Interviewer: The target is a bacterial pyridoxamine 5'-phosphate oxidase N-terminal domain-containing protein.

Target sequence: MSRRDKIRLTEEEITEFLRSSKTMICVSNGRNGHPHPMPMWFAVDDDNTVYMTTFRKSQKINNLRSDPRVSLLVETGEIYQELKSFLFYTEAEIIDDIDTTVDVMFRISLHRGEVTPDQEKAVKENLQRTAGKRVVMKFPPGKVVSWDHSKLGGVY

Starting minibinder: GEDKEYTTTVPFGEDEEFNLFFPKASDDGKSTDVVMVTVTVKEEEDGTYKATAEASGDATVTAEADTEARKVTVTVKGQLKDVDLTSR

Predicted complex (target, then binder):
């Protein structure tokens, strides 16, 4: 078993990591040939499909319409022994539907711990006011690379 | 009652709009209502970012963008429940 295999996250560990993380870096292909990394709030399904919303007219949406490929990253840790990352290669599906947008915006607020399920009606009523200029970015499962240096047991 | 004041920071990379939610205070503590704060961050012609904020209900809100740090600071004051807004 390689060192890379030893420190890989299990499916359960990936699920726990995504659910405990609030920010994901979304990297799209920029118009000047440079990667376009943006910190994003997100929601995640049971099958690890990731959802985000953003302005229809944003640079990231322009990039995705030209090339839907993305790299998505969640990471933690300030020292080598604590480094933990989930890196995800996929293609974005853009969904322009107000009901879907409101639902995803609510699920992001739940994921962030801002609201509870019993507040769904109130939150969605408020979200109707701002959802019309936003679209959903759906990121279905793709290639995953992960590592958790705490699995090294303090050995480099 | 006594108004509560919360301050939080939110990272951004480009023009963005995002919503923050704060539970409303209520006499019986059982309300499921919220105040939504909508924050808009926009790049100006000189390359600096400016932020504005609006509340869905009776709350005082301010937002200030830091172009170099790529963070916006949002302050909300109103009839809100005590909450511990933890960020990651």
């Amino acid at each position: 078993m390689s060192r890379r295999d030893k420190i890989r996250l299990t499916e359960e560990e990936i699920t726990e990591f995504l659910r405990s993380s609030k920010t994901m870096i979304c990297v799209s292909n920029g118009r000047n040939g440079h990667p376009h990394p943006m910190p994003m709030w997100f929601a995640v399904d049971d099958d690890n499909t990731v959802y985000m919303t953003t302005f229809r007219k944003s640079q990231k949406i322009n990039n995705l319409r030209s090339d839907p490929r993305v790299s998505l990253l969640v990471e933690t840790g300030e020292i080598y022994q604590e480094l933990k990352s989930f890196l995800f290669y996929t293609e974005a599906e853009i969904i322009d539907d107000i009901d879907t947008t409101v639902d995803v915006m609510f699920r992001i607020s739940l994921h962030r711990g801002e609201v509870t399920p019993d507040q769904e009606k109130a939150v969605k009523e408020n979200l109707q006011r701002t959802a019309g200029k936003r679209v959903v970015m759906k990121f279905p499962p793709g290639k995953v690379v992960s590592w958790d240096h705490s699995k090294l047991g303090g050995v480099y | 009652g006594e108004d509560k004041e919360y301050t939080t920071t939110v990272p951004f990379g480009e023009d963005e709009e995002f919503n923050l939610f704060f539970p409303k205070a209520s006499d019986d503590g059982k309300s499921t209502d919220v105040v939504m704060v909508t924050v808009t961050v926009k790049e100006e012609e000189d390359g600096t970012y400016k932020a504005t904020a609006e509340a869905s209900g009776d709350a005082t809100v301010t937002a200030e963008a830091d172009t170099e740090a790529r963070k916006v600071t949002v302050t909300v004051k109103g009839q809100l429940k005590d909450v511990d807004l933890t960020s990651r």

Designer: Every structure and binding outcome here is a computer prediction, not a laboratory measurement.

Interviewer: How does F21H, in the binder's second strand, affect binding?

Designer: Negatively, the prediction says. Phe21 rests against the target's Ser109, Val115, Val123 and Leu127. Histidine keeps the last three and adds hydrogen bonds to Ser109 and Glu114, but binder Val34 loses target Ala122. The new bonds apparently don't compensate for the altered fit.

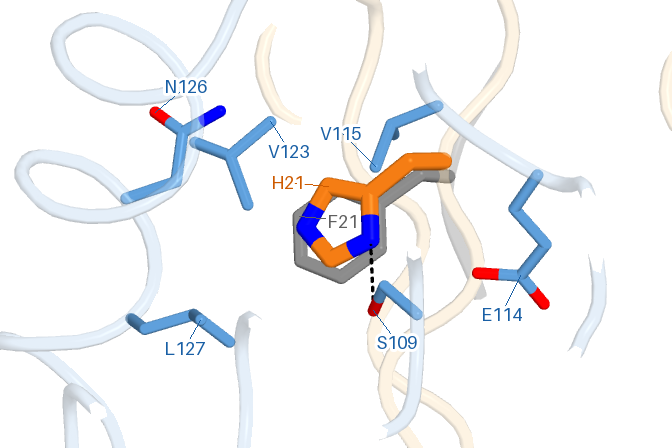
F21H near Ser109, Glu114, Val115, Val123 and Leu127, with the old side chain gray, the new one orange and target residues blue. Here and below, any dashes link polar atoms that lie close in one sampled model; the description keeps to bonds found in a majority of the models.

Interviewer: Does V10E, in the first strand, weaken or strengthen the grip?

Designer: Neither; the predicted grip is essentially unchanged. Valine lies against target Trp41, whereas glutamate finds no lasting partner. Binder Glu14 and Phe21 also lose polar contacts, perhaps offset by new bonds from binder Thr38 and Glu54 to target Arg129.

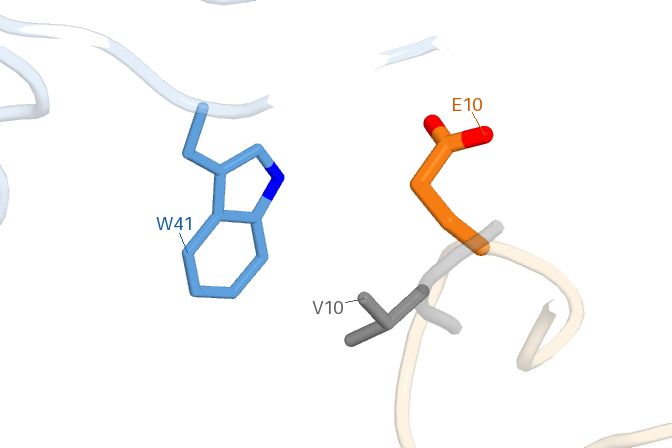
V10E beside target Trp41.

Interviewer: Is F21R a stronger or weaker candidate?

Designer: Much weaker, as modelled. No reliable binding arrangement emerges, so its contacts are unknown. A long, charged side chain probably fits poorly where the ring meets the target's valines and leucine.

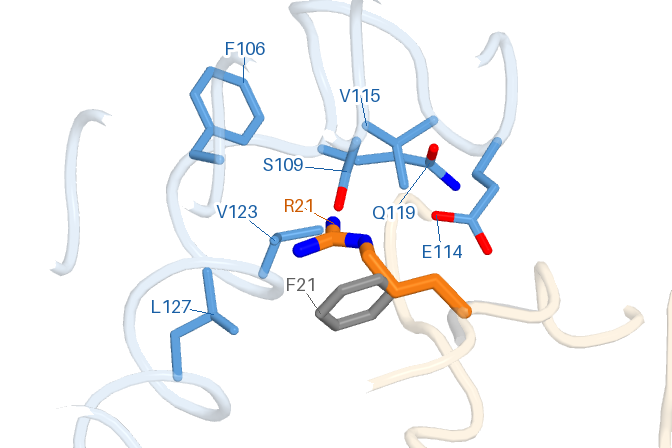
F21R overlaid on the parent's pose, near target Ser109, Val115, Val123 and Leu127.

Interviewer: What do you expect from the loop swap E14S?

Designer: No real effect on predicted binding. Glu14 hydrogen-bonds to the target's His36 and the backbone of Gln59 and Lys60, and forms a salt bridge with Lys60. Serine only touches Met38 and hydrogen-bonds to Lys60, while binder Leu20 leaves target Trp41. That network looks dispensable.

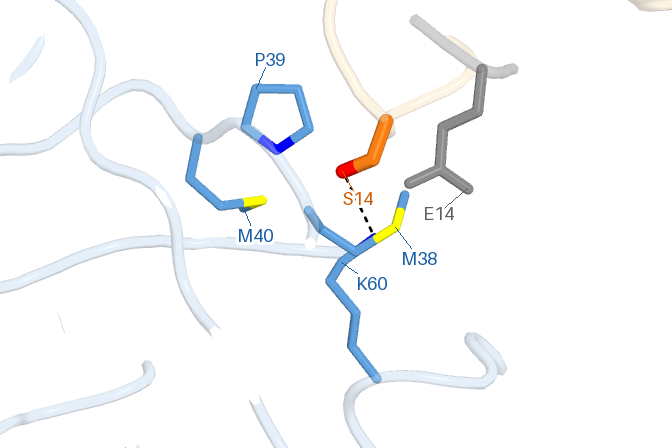
E14S near target Met38 and Lys60, with the old binder overlaid on the new pose.

Interviewer: Does E17F bind more or less avidly than the parent?

Designer: Less avidly, by prediction. In the second strand, Glu17 lies against target Phe55 and pairs with Lys133. Phenylalanine keeps the backbone hydrogen bond to Arg134 but trades those partners for packing against Thr130 and Arg134. Binder Phe21 also loses target Ser109. Glutamate may better suit these basic neighbors.

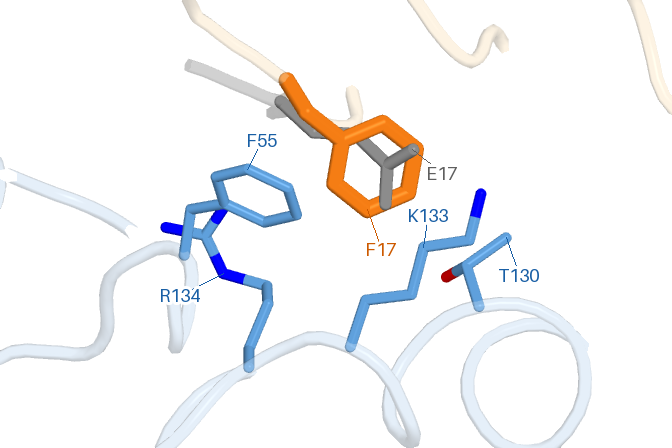
E17F among target Phe55, Thr130, Lys133 and Arg134.

Interviewer: How would you describe the impact of E14K?

Designer: Negligible, according to the model. Lysine abandons the glutamate's network and just grazes target Met38, and binder Leu20 again leaves Trp41. Even charge reversal is tolerated, perhaps because a loop lets the side chain turn away.

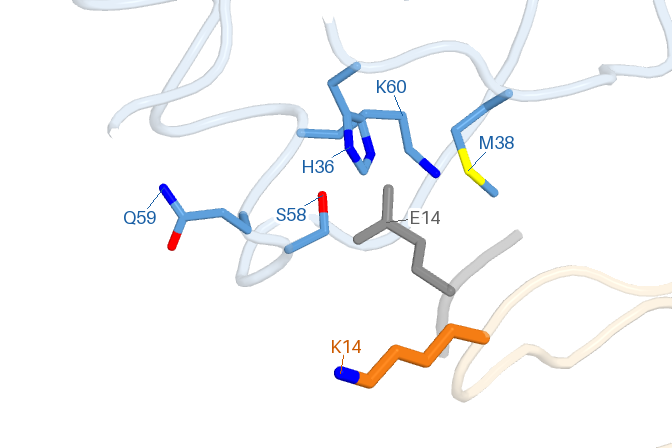
E14K near target His36, Met38, Gln59 and Lys60.

Interviewer: What does R88H do to the grip?

Designer: It strengthens the predicted grip, and this mutant becomes the parent. Both versions of the binder's last residue lean on target Lys22, so contacts don't explain the gain. Removing a positive charge beside lysine might help.

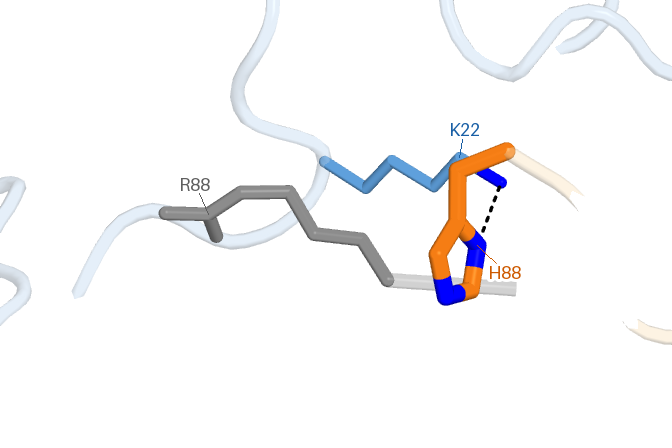
R88H beside target Lys22, with the old binder overlaid on the new pose.

Interviewer: Would V10I make a stronger or weaker candidate?

Designer: Stronger, the modelling suggests, so the swap stays. Isoleucine still meets target Trp41, and its extra carbon may cover the ring better. Nearby, binder Pro11 gains target Pro39, and binder Glu16 bonds to Thr54 and Arg134, while binder Asp15 releases Thr54 and Glu14 leaves Ser58. That rearrangement could contribute too.

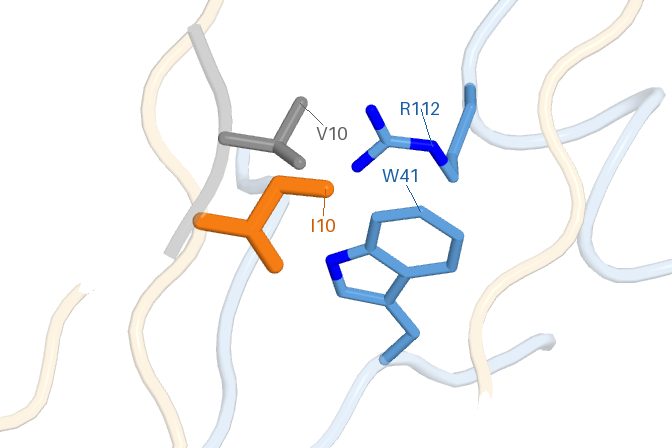
V10I near target Trp41 and Arg112.

Interviewer: What is the expected effect of E17R?

Designer: It is expected to diminish binding sharply, with no dependable docked structure. The parent's Glu17 now touches target Phe55 and Thr130 and bonds through its backbone to Arg134. Arginine would bring positive charge near Lys133 and Arg134, so repulsion is plausible.

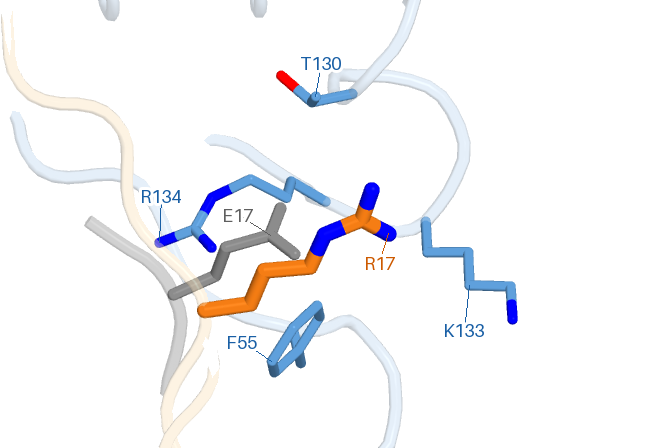
E17R with target Phe55, Thr130, Lys133 and Arg134.

Interviewer: Does S56A bind more or less avidly?

Designer: About equally, as computed. This loop serine hydrogen-bonds to target Asn126; alanine, lacking the hydroxyl, merely brushes Asn126 and Arg129. The bond seems to add little.

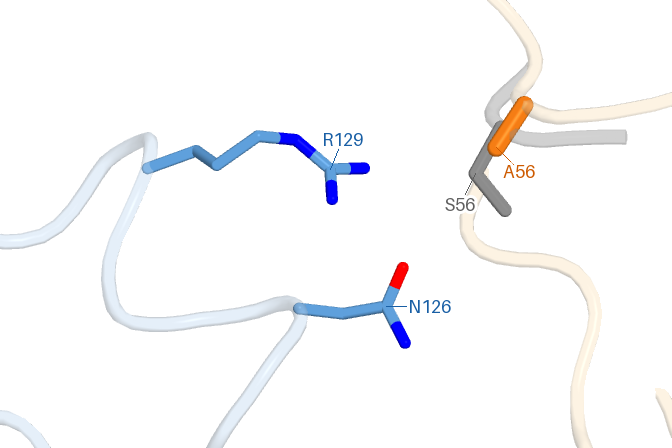
S56A near target Asn126 and Arg129.

Interviewer: And the impact of E17I?

Designer: Negative, in the prediction. Isoleucine retains the contacts with target Phe55 and Thr130 and the backbone bond, and adds packing against Arg134, so lost contacts aren't the explanation. All three replacements remove the negative charge, suggesting it matters here.

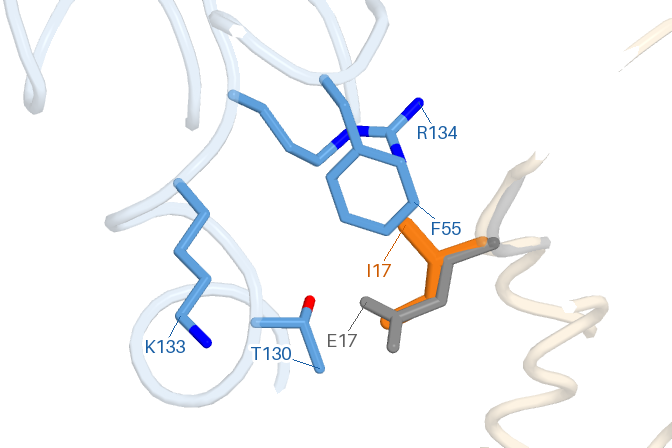
E17I among target Phe55, Thr130, Lys133 and Arg134.

Interviewer: Does N19D loosen or tighten the grip?

Designer: Neither, as modelled. Like this second-strand asparagine, the similarly shaped aspartate touches target Leu127 and hydrogen-bonds to Thr130. It also packs against Thr130, which binder Glu17 gives up.

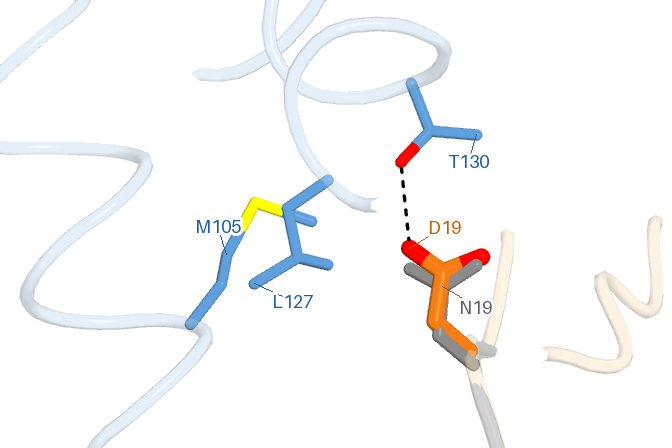
N19D near target Met105, Leu127 and Thr130.

Interviewer: How does F21N compare as a candidate?

Designer: Its predicted binding seems equivalent. Asparagine keeps target Val123 and the backbone bond to Glu114, adds another bond to Glu114, and loses Ser109, Val115 and Leu127. Binder Pro23 gains target Gln119, while binder Asn19 and Ser56 lose hydrogen bonds. So the ring isn't essential, though the contacts don't reveal why asparagine is tolerated when histidine, in an earlier parent, is not.

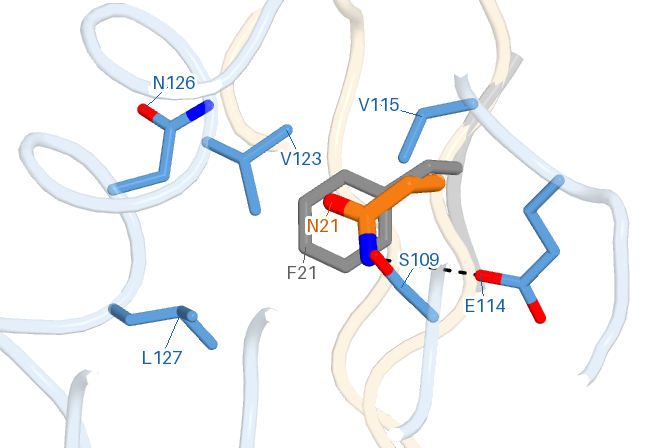
F21N near target Ser109, Glu114, Val115, Val123 and Leu127.

Interviewer: What should we expect from E16Q?

Designer: Diminished binding is predicted. Glu16, in the second strand, hydrogen-bonds to target Thr54 and forms a salt bridge with Arg134. Neutral glutamine loses both, only skimming Pro39, Met40 and Phe55. Binder Glu17 takes over the bridge, but Glu14 sheds hydrogen bonds. With side-chain size nearly unchanged, charge is the likely cause.

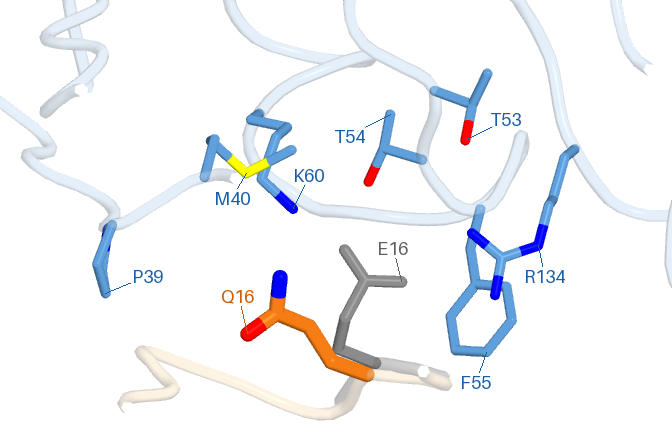
E16Q near target Pro39, Met40, Thr54, Phe55 and Arg134.

Interviewer: Is T32N more or less avid than the parent?

Designer: Equally avid, the model indicates. This loop threonine touches target Asp118 and Gln119. Asparagine keeps only Asp118, and binder Glu17 loses target Thr130, apparently at little cost.

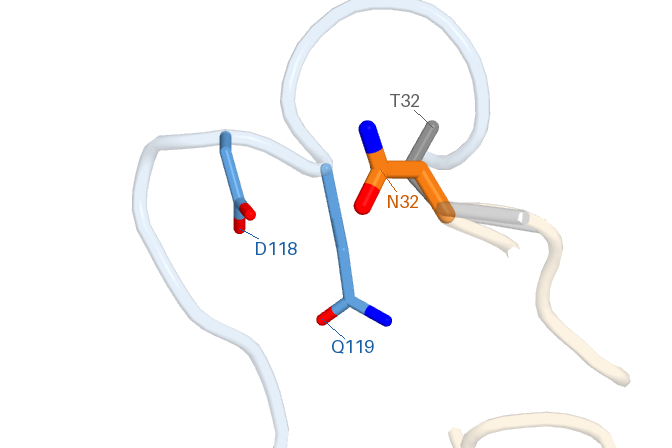
T32N beside target Asp118 and Gln119.

Interviewer: What impact does T8E have?

Designer: A positive one on predicted binding, and it is kept. Thr8, in the first strand, has no persistent partner. The longer glutamate forms salt bridges with target Lys22 and Arg112, which presumably outweigh repulsion from the target's nearby Glu114.

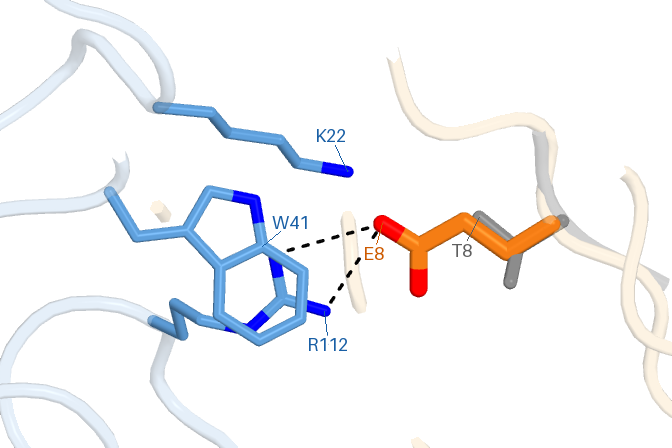
T8E near target Lys22, Trp41 and Arg112.

Interviewer: Which design is best overall?

Designer: The one combining R88H, V10I and T8E. It is predicted to bind far better than the start, with a confidently modelled interface.

Final sequence: GEDKEYTETIPFGEDEEFNLFFPKASDDGKSTDVVMVTVTVKEEEDGTYKATAEASGDATVTAEADTEARKVTVTVKGQLKDVDLTSH

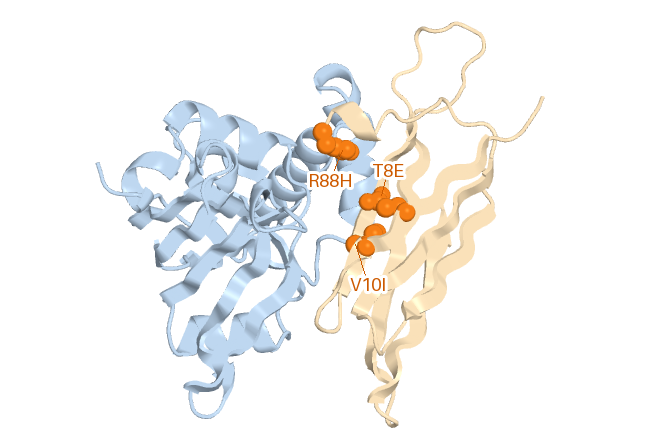
The final complex, with the target pale blue, the binder pale orange and the changed side chains as orange spheres.

Interviewer: What does this target want from a binder?

Designer: The predictions favor acidic side chains facing its basic patches: binder Glu8 toward target Lys22 and Arg112, and binder Glu16 and Glu17 around target Arg134. They favor Ile10 against target Trp41, which binder Phe18 and Leu20 also contact, and histidine over arginine at 88. Binder Phe21 suits the target's Val115, Val123 and Leu127, although asparagine does about as well.

Binder positions 14, 19, 32 and 56 tolerate the swaps tried, without gain. The predictions argue against histidine at 21, glutamine at 16, phenylalanine or isoleucine at 17, and above all arginine at 17 or 21.